# Designing a nanobody against ribosomal protein uL18

The target is the bacterial large ribosomal subunit protein uL18.

Target sequence: MSSKTLSSRKRVHRRIRKKISGTATRPRLSVYRSNKSIYAQLINDETATTLVAACLKEVEVSGSKIDQARAVGRALATKAMEAGITTVVFDRSGYIYHGRVKALAEGARGERKEDGTNELLQF

Starting nanobody, numbered sequentially along the chain: QVQLVESGGALVQPGGSLRLSCAASGFTGITLFMRWYRQAPGKEREWVAGITYPGDRTSYEDSVKGRFTISRDDARNTVYLQMNSLKPEDTAVYYCAKDVLEEDGSVYDYWGQGTQVTVSS

Predicted complex (target, then binder):
């Protein structure tokens, strides 16, 4: 055997990696992306509930799919802050952090300030 | 017309198994969560299990962990609850619920009519 598969113990260690988990005060920002749509939600994993959500159809932004994704992210963050949520944990849900997923996250942060904080959600 | 229809409830003996189904139709919004609840006679409705969309993140009430499994079939718009090692205290009407993000940005939950599960010797 020229190479060895990981032992079951080593494989178990990799599978035990902590999953991102959301709470009421620091919910999980979960993103869904398809060819035609993007939406996001803030999840409290302790109670299995969605605290806020935003979708493409609720935003009135013409332009690229990137611009639309950013608008969805901003809409999500606005609803979150109105509900008293300022800090989240980002879950890219298996997507690579680029393109529309990245744009959504940037929209949810808003402008980055000189002091290193975000205009909207902190993550 | 939106509709959630539970099925699969039956009378079973302790230790038995059942699979409940919840078929969804008529929805145009985005599904965020599907959940199972149950209500025993004279008791308040209690949460049993949930599954998120878009991922397959599942969660369970402590008394059913290891015995119940929630799963979904997106092509059929159906969620399942596999119930193994059933106990008399699992006797209840089981309801599915669906959280939907509508086009106006609001989240609504919808409920089915329920299916009866009875576990007795």
């Amino acid at each position: 055997m020229s190479s060895k598969t990981l032992s079951s113990r080593k494989r178990v260690h990799r599978r035990i990696r902590k999953k991102i988990s959301g709470t009421a005060t620091r919910p999980r920002l979960s993103v869904y992306r398809s060819n035609k749509s993007i939406y996001a939600q803030l999840i409290n994993d302790e109670t299995a509930t969605t605290l806020v959500a935003a979708c493409l159809k609720e935003v009135e932004v013409s332009g690229s799919k990137i611009d639309q994704a950013r608008a969805v992210g901003r809409a999500l963050a606005t609803k979150a802050m109105e509900a008293g949520i300022t800090t989240v944990v980002f879950d890219r849900s298996g997507y690579i952090y680029h393109g529309r997923v990245k744009a959504l996250a940037e929209g949810a942060r808003g402008e980055r300030k000189e002091d290193g904080t975000n205009e909207l959600l902190q993550f | 017309q939106v509709q959630l229809v539970e099925s699969g409830g039956a009378l079973v003996q302790p230790g038995g198994s059942l699979r409940l189904s919840c078929a969804a139709s008529g929805f145009t919004g985005i599904t965020l969560f599907m959940r199972w609840y149950r209500q025993a006679p004279g008791k308040e409705r209690e949460w049993v299990a949930g599954i998120t969309y878009p991922g397959d993140r599942t969660s369970y009430e402590d008394s059913v962990k290891g015995r119940f499994t929630i799963s979904r079939d997106d092509a059929r718009n159906t969620v399942y609850l596999q119930m193994n090692s059933l106990k008399p205290e699992d006797t209840a009407v089981y309801y599915c619920a669906k959280d939907v993000l509508e086009e106006d940005g609001s989240v609504y939950d919808y409920w089915g009519q329920g299916t009866q599960v009875t576990v007795s010797s």

All structures and binding effects here are computed predictions, not experimental measurements.

## Trial 1: L32S and F33L

With L32S and F33L in CDR1, predicted affinity declines from the running best, the starting design. Binder Leu32 originally rests against target Tyr39, Gln41, Thr50 and Ala53, and binder Phe33 against target Ile43, Ala48 and Thr49. The variant has no reliable pose. Lost nonpolar surface may be responsible, but neither substitution can be blamed alone.

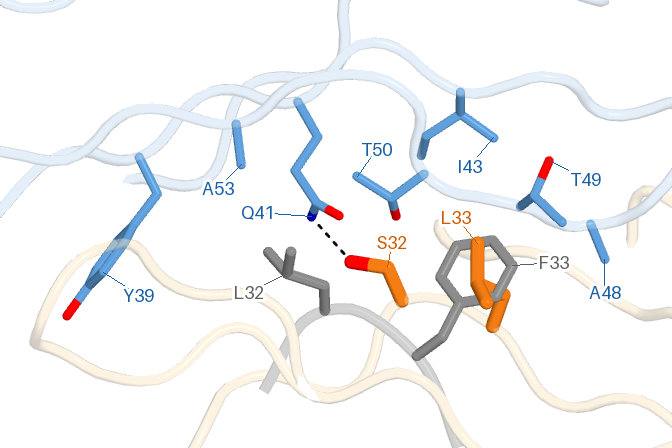
L32S and F33L, with old side chains gray, new ones orange, and target residues, including Tyr39, Ile43 and Thr50, blue. Only one of the repeated predictions is pictured each time, with dashes for its possible hydrogen bonds; only those that persist from model to model count as bonds in the text.

## Trial 2: L32V

L32V sends predicted affinity sharply down. Valine is also hydrophobic, yet the nanobody can no longer be placed with confidence. Shorter and branched nearer the backbone, it probably cannot reproduce leucine's fit between target Tyr39 and Ala53.

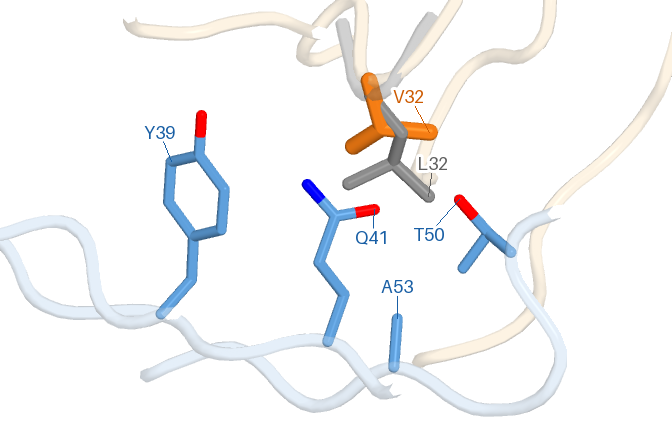
L32V beside target Tyr39, Gln41, Thr50 and Ala53.

## Trial 3: R57I

The computed effect of R57I, in CDR2, on binding is unfavorable. Despite lying against the positive target residues Lys19 and Arg28, binder Arg57 forms salt bridges with target Asp45 and Asp91 and a hydrogen bond to the backbone of target Ile20. An isoleucine side chain offers neither interaction, which may explain why no dependable pose emerges.

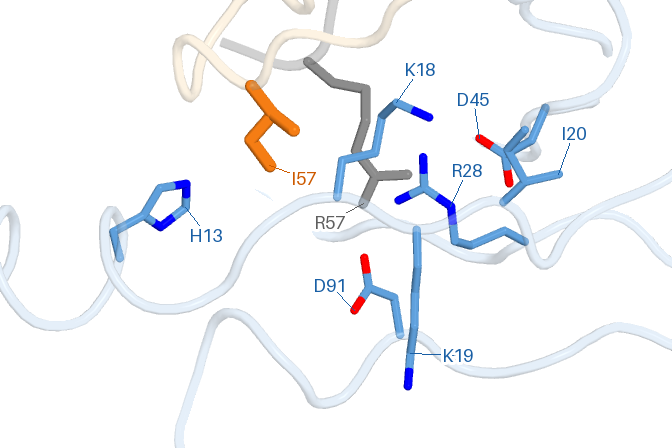
R57I amid target Lys19, Ile20, Arg28, Asp45 and Asp91.

## Trial 4: P54I

P54I brings a decline in predicted affinity from the running best. Binder Pro54, in CDR2, leans on target Tyr32. The isoleucine variant's placement is uncertain, so contacts cannot tell us whether side-chain fit or loop shape is at fault.

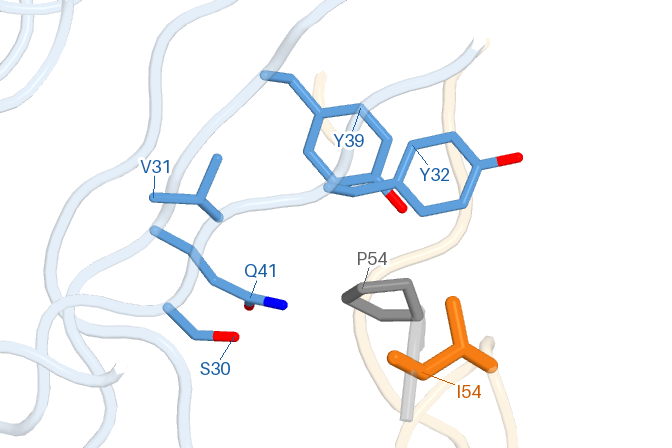
P54I near target Ser30, Tyr32 and Gln41.

## Trial 5: G55D

G55D moves predicted affinity up. Binder Gly55, in CDR2, has no stable partner, whereas aspartate forms a salt bridge with target Arg28. That attraction apparently outweighs repulsion from nearby target Asp91.

Elsewhere, binder Thr52 replaces binder Phe33 against target Ala48, and binder Ser59 meets target Thr47. G55D is carried forward.

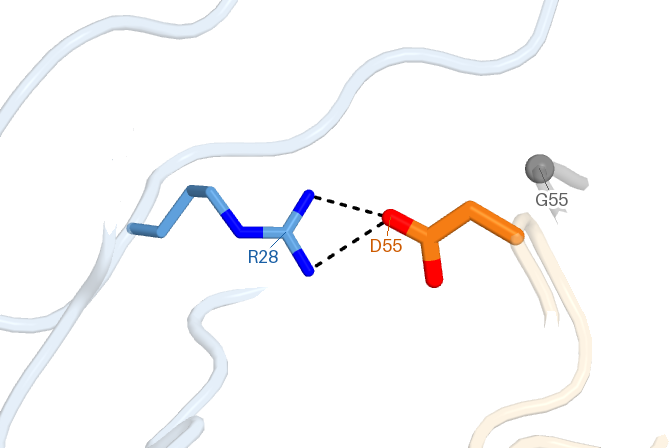
G55D with target Arg28.

## Trial 6: E103D and V107I

Together, E103D and V107I in CDR3 have a favorable predicted effect on binding. Binder Asp103 keeps glutamate's packing and salt bridge with target Lys57. Binder Ile107 reaches target Val52, where valine makes no lasting contact. The added hydrophobic contact is a plausible contributor, but the trial does not separate the substitutions. Both join the running best.

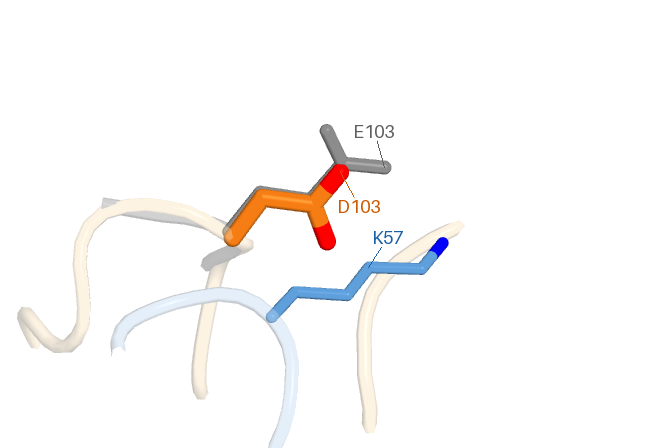
E103D with target Lys57.

## Trial 7: P54H and D103W

With P54H and D103W, modelled affinity declines from the running best. Binder Pro54 only grazes target Ser30 and Gln41, while histidine hydrogen-bonds to both and rests on target Tyr32. Binder Trp103 stays against target Lys57 but loses the salt bridge, and target Ala53 trades binder Leu32 for Ile107. The lost charge pair may outweigh the new hydrogen bonds, though neither effect is isolated.

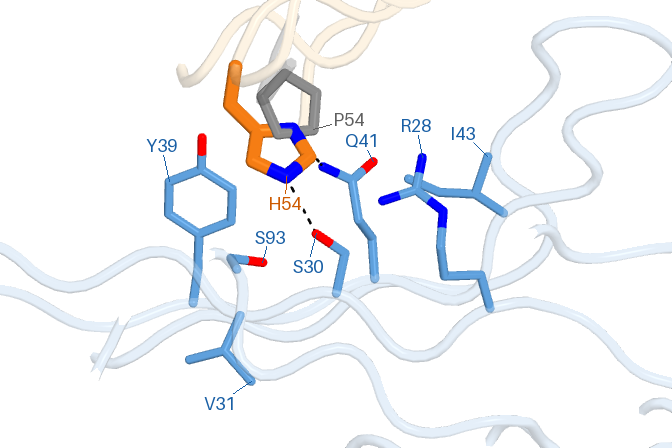
P54H near target Ser30, Tyr39 and Gln41.

## Trial 8: L32R and T52I

L32R and T52I take predicted affinity far down. In the running best, binder Leu32 contacts target Thr50 and Ala53, and binder Thr52, in CDR2, contacts target Ala48. The variant yields no trustworthy pose. A long, charged arginine probably suits the leucine site poorly, although T52I may also contribute.

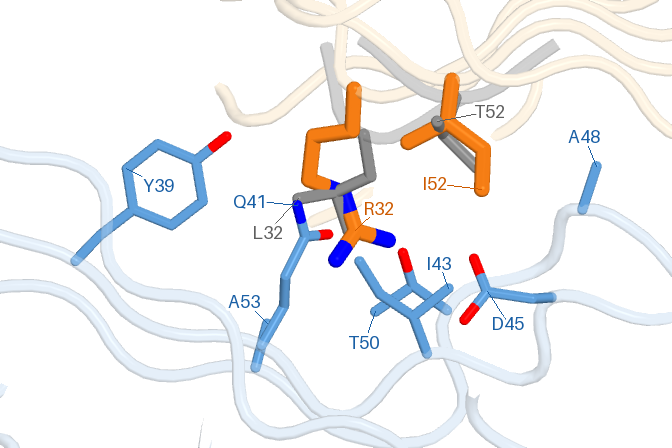
L32R and T52I beside target Ala48, Thr50 and Ala53.

## Trial 9: I51L and D55N

The predicted effect of I51L and D55N, both in CDR2, on binding is strongly unfavorable. Binder Ile51 merely brushes target Ala48, and leucine holds no steady contact. Neutral Asn55 on the binder loses the salt bridge to target Arg28.

Binder Thr52 also leaves target Ala48, and binder Ser59 loses its hydrogen bond to the backbone of target Glu46, although binder Ile107 gains target Ala53. A role for the negative charge agrees with trial 5, but I51L may share the blame.

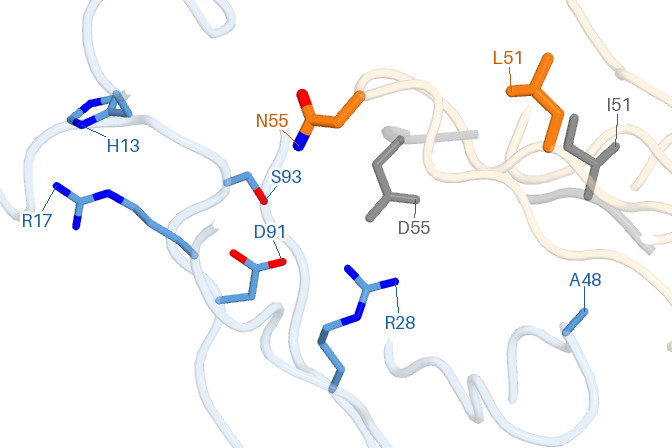
I51L and D55N near target Arg28, Ala48 and Asp91.

## Trial 10: G105H

G105H gives a large decline in predicted affinity from the running best. Binder Gly105, in CDR3, hydrogen-bonds through its backbone to target Lys79. With histidine there is no convincing pose, perhaps because a side chain disturbs this part of the loop.

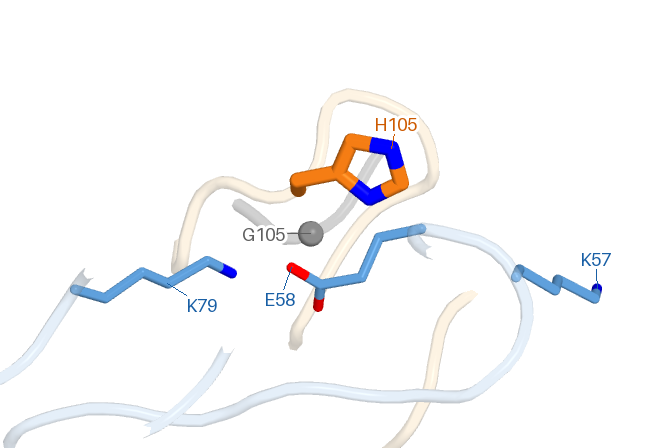
G105H beside target Lys57, Glu58 and Lys79.

## Trial 11: G105A

With G105A, computed affinity goes steeply down. Binder Ala105 retains the backbone hydrogen bond to target Lys79 and adds contact with target Glu58, so the contacts do not explain the loss. The loop may need a backbone geometry that glycine adopts more easily.

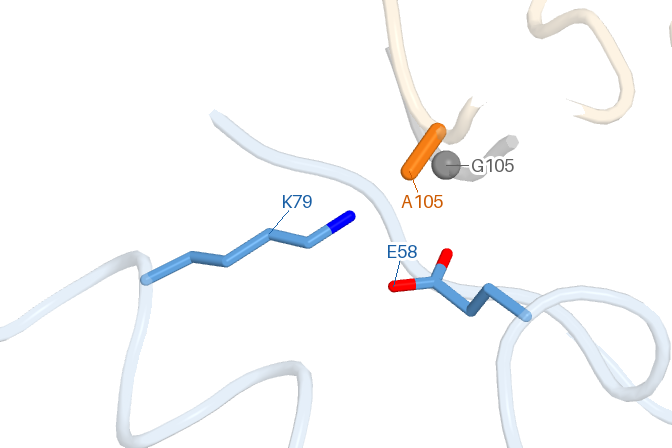
G105A with target Glu58 and Lys79.

## Trial 12: G105E

The expected effect of G105E on binding is strongly unfavorable. Glutamate could in principle pair with target Lys79, glycine's backbone partner, but no reliable complex appears. Bulky, small and acidic replacements all fare badly, suggesting that the absence of a side chain is what matters.

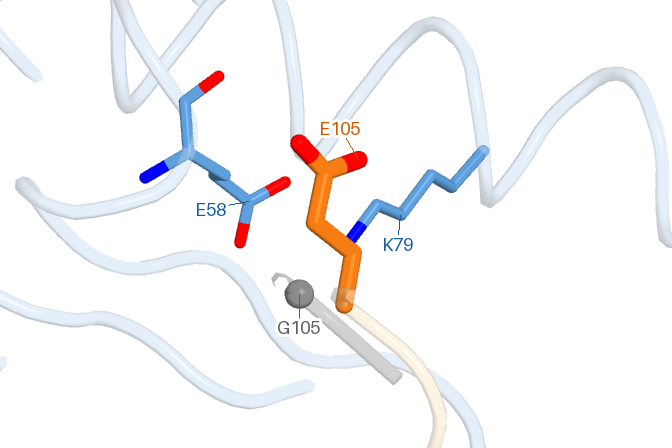
G105E with target Glu58 and Lys79.

## Trial 13: R57K

With R57K, predicted affinity declines from the running best. Binder Lys57 still touches target Asp45, but loses arginine's salt bridges to target Asp45 and Asp91 and its hydrogen bond to target Ile20. It lies instead against the like-charged target Arg17. Binder Asp55 is no longer close to target Asp91, evidently too little compensation. Together with R57I, this suggests that arginine's broad guanidinium group matters beyond its charge.

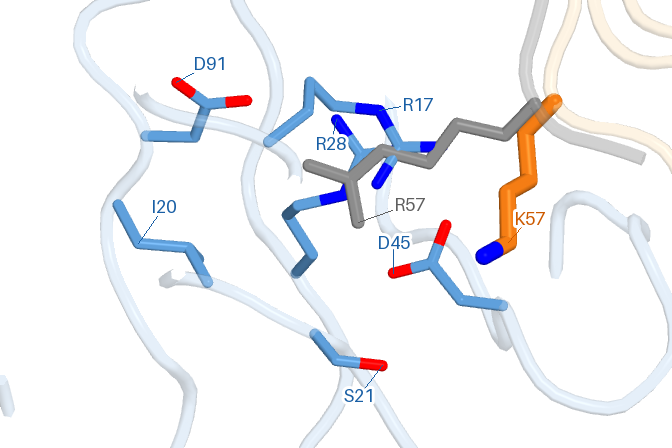
R57K amid target Arg17, Ile20, Asp45 and Asp91.

## Trial 14: D99N

D99N moves modelled affinity up. Neither residue at this CDR3 position steadily contacts the target, so the benefit is probably indirect. Binder Arg35 now meets target Thr49, and binder Asp103 gains a backbone-to-backbone hydrogen bond with target Glu58. Removing the charge may let the loop settle differently. D99N is carried forward.

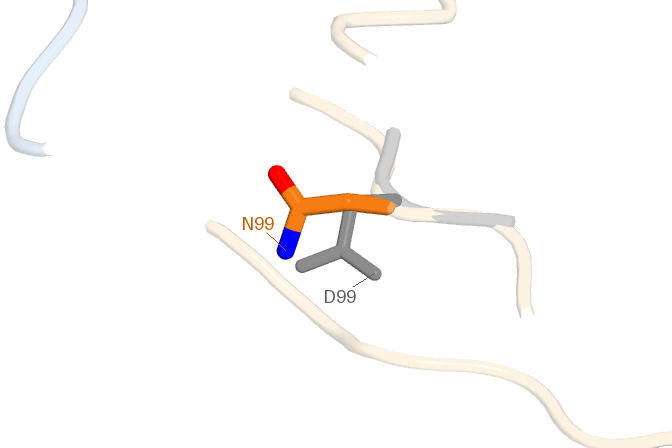
D99N, with no target residue near enough to draw.

## Trial 15: L32F

The computed effect of L32F on binding is strongly unfavorable. Binder Leu32 sits against target Gln41, Thr50 and Ala53, while phenylalanine leaves the pose unresolved. Since both smaller and larger hydrophobic residues lose, the site probably selects for leucine's shape.

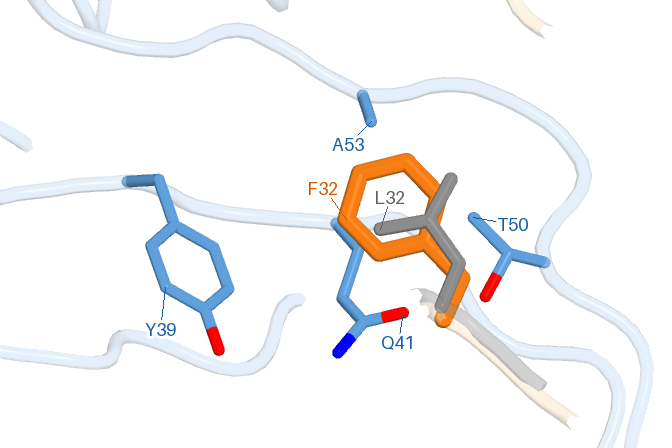
L32F beside target Tyr39, Gln41, Thr50 and Ala53.

## Trial 16: D104E

D104E produces no real departure from the running best in predicted affinity. Either acid at this CDR3 position only skims target Glu58, so the extra length seems to matter little. The substitution is not kept.

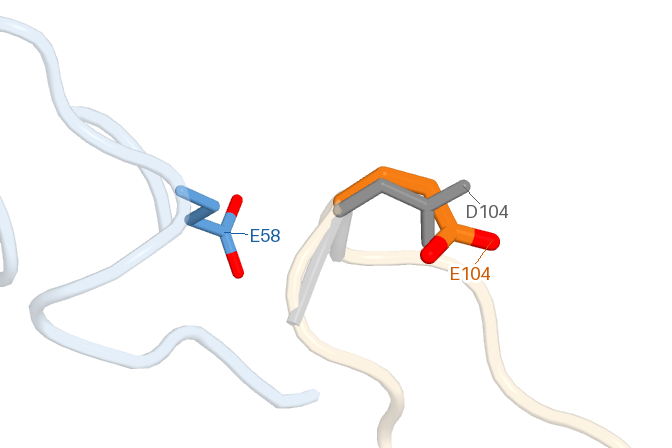
D104E with target Glu58.

## Trial 17: F33D and P54F

F33D and P54F leave predicted affinity roughly flat. Binder Phe33 lies on target Thr49 and Thr50, whereas aspartate touches target Ala48 and hydrogen-bonds to the backbone of target Thr50. Binder Phe54 replaces proline's glancing contacts with packing against target Val31, Tyr32 and Ser93.

Binder Trp47 and Asn99 gain hydrogen bonds to the target backbone at Thr47 and Thr50, respectively, and binder Leu101 reaches target Tyr39. However, binder Leu32 leaves target Ala53, binder Ser59 leaves target Ala48, and binder Tyr53 loses its backbone hydrogen bond to target Gln41. Gains and losses may cancel, and neither substitution is kept.

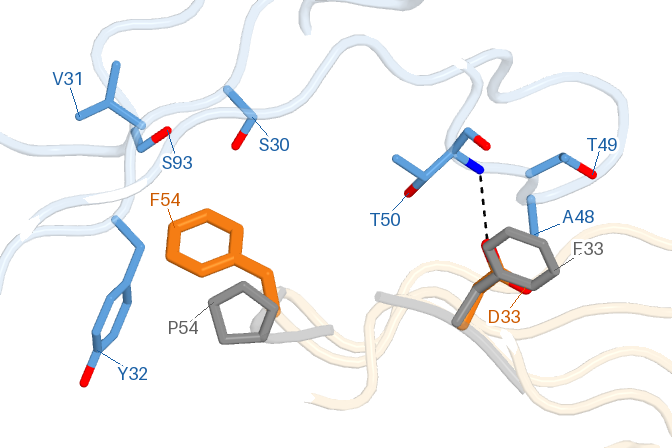
F33D and P54F near target Val31, Tyr32, Ala48, Thr50 and Ser93.

## What this target wants from a binder

The best design overall carries G55D, D99N, E103D and V107I. It has a confidently modelled interface and is predicted to bind far better than the start.

Final sequence: QVQLVESGGALVQPGGSLRLSCAASGFTGITLFMRWYRQAPGKEREWVAGITYPDDRTSYEDSVKGRFTISRDDARNTVYLQMNSLKPEDTAVYYCAKNVLEDDGSIYDYWGQGTQVTVSS

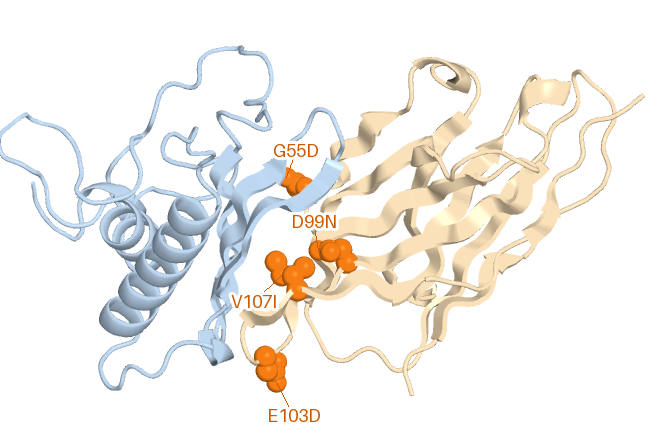
The whole final complex, with the target pale blue, the binder pale orange and the substituted side chains as orange spheres.

In CDR1, the predictions favor Leu32 against target Gln41, Thr50 and Ala53. In CDR2, they favor complementary charges: Asp55 facing target Arg28, and Arg57 bridging target Asp45 and Asp91. In CDR3, they favor neutral Asn99, an acid at 103 for target Lys57, and Gly105 beside target Lys79. Hydrophobic contacts complete that loop's interface, with binder Leu101 along target Ala53 to Cys55 and binder Ile107 on target Val52, though neither is tested alone.

The predictions argue against resizing binder Leu32, replacing binder Arg57 even with lysine, or adding a side chain at 105. Isoleucine at binder position 54 is also disfavored, while D104E and the combination of F33D and P54F are tolerated without predicted gain.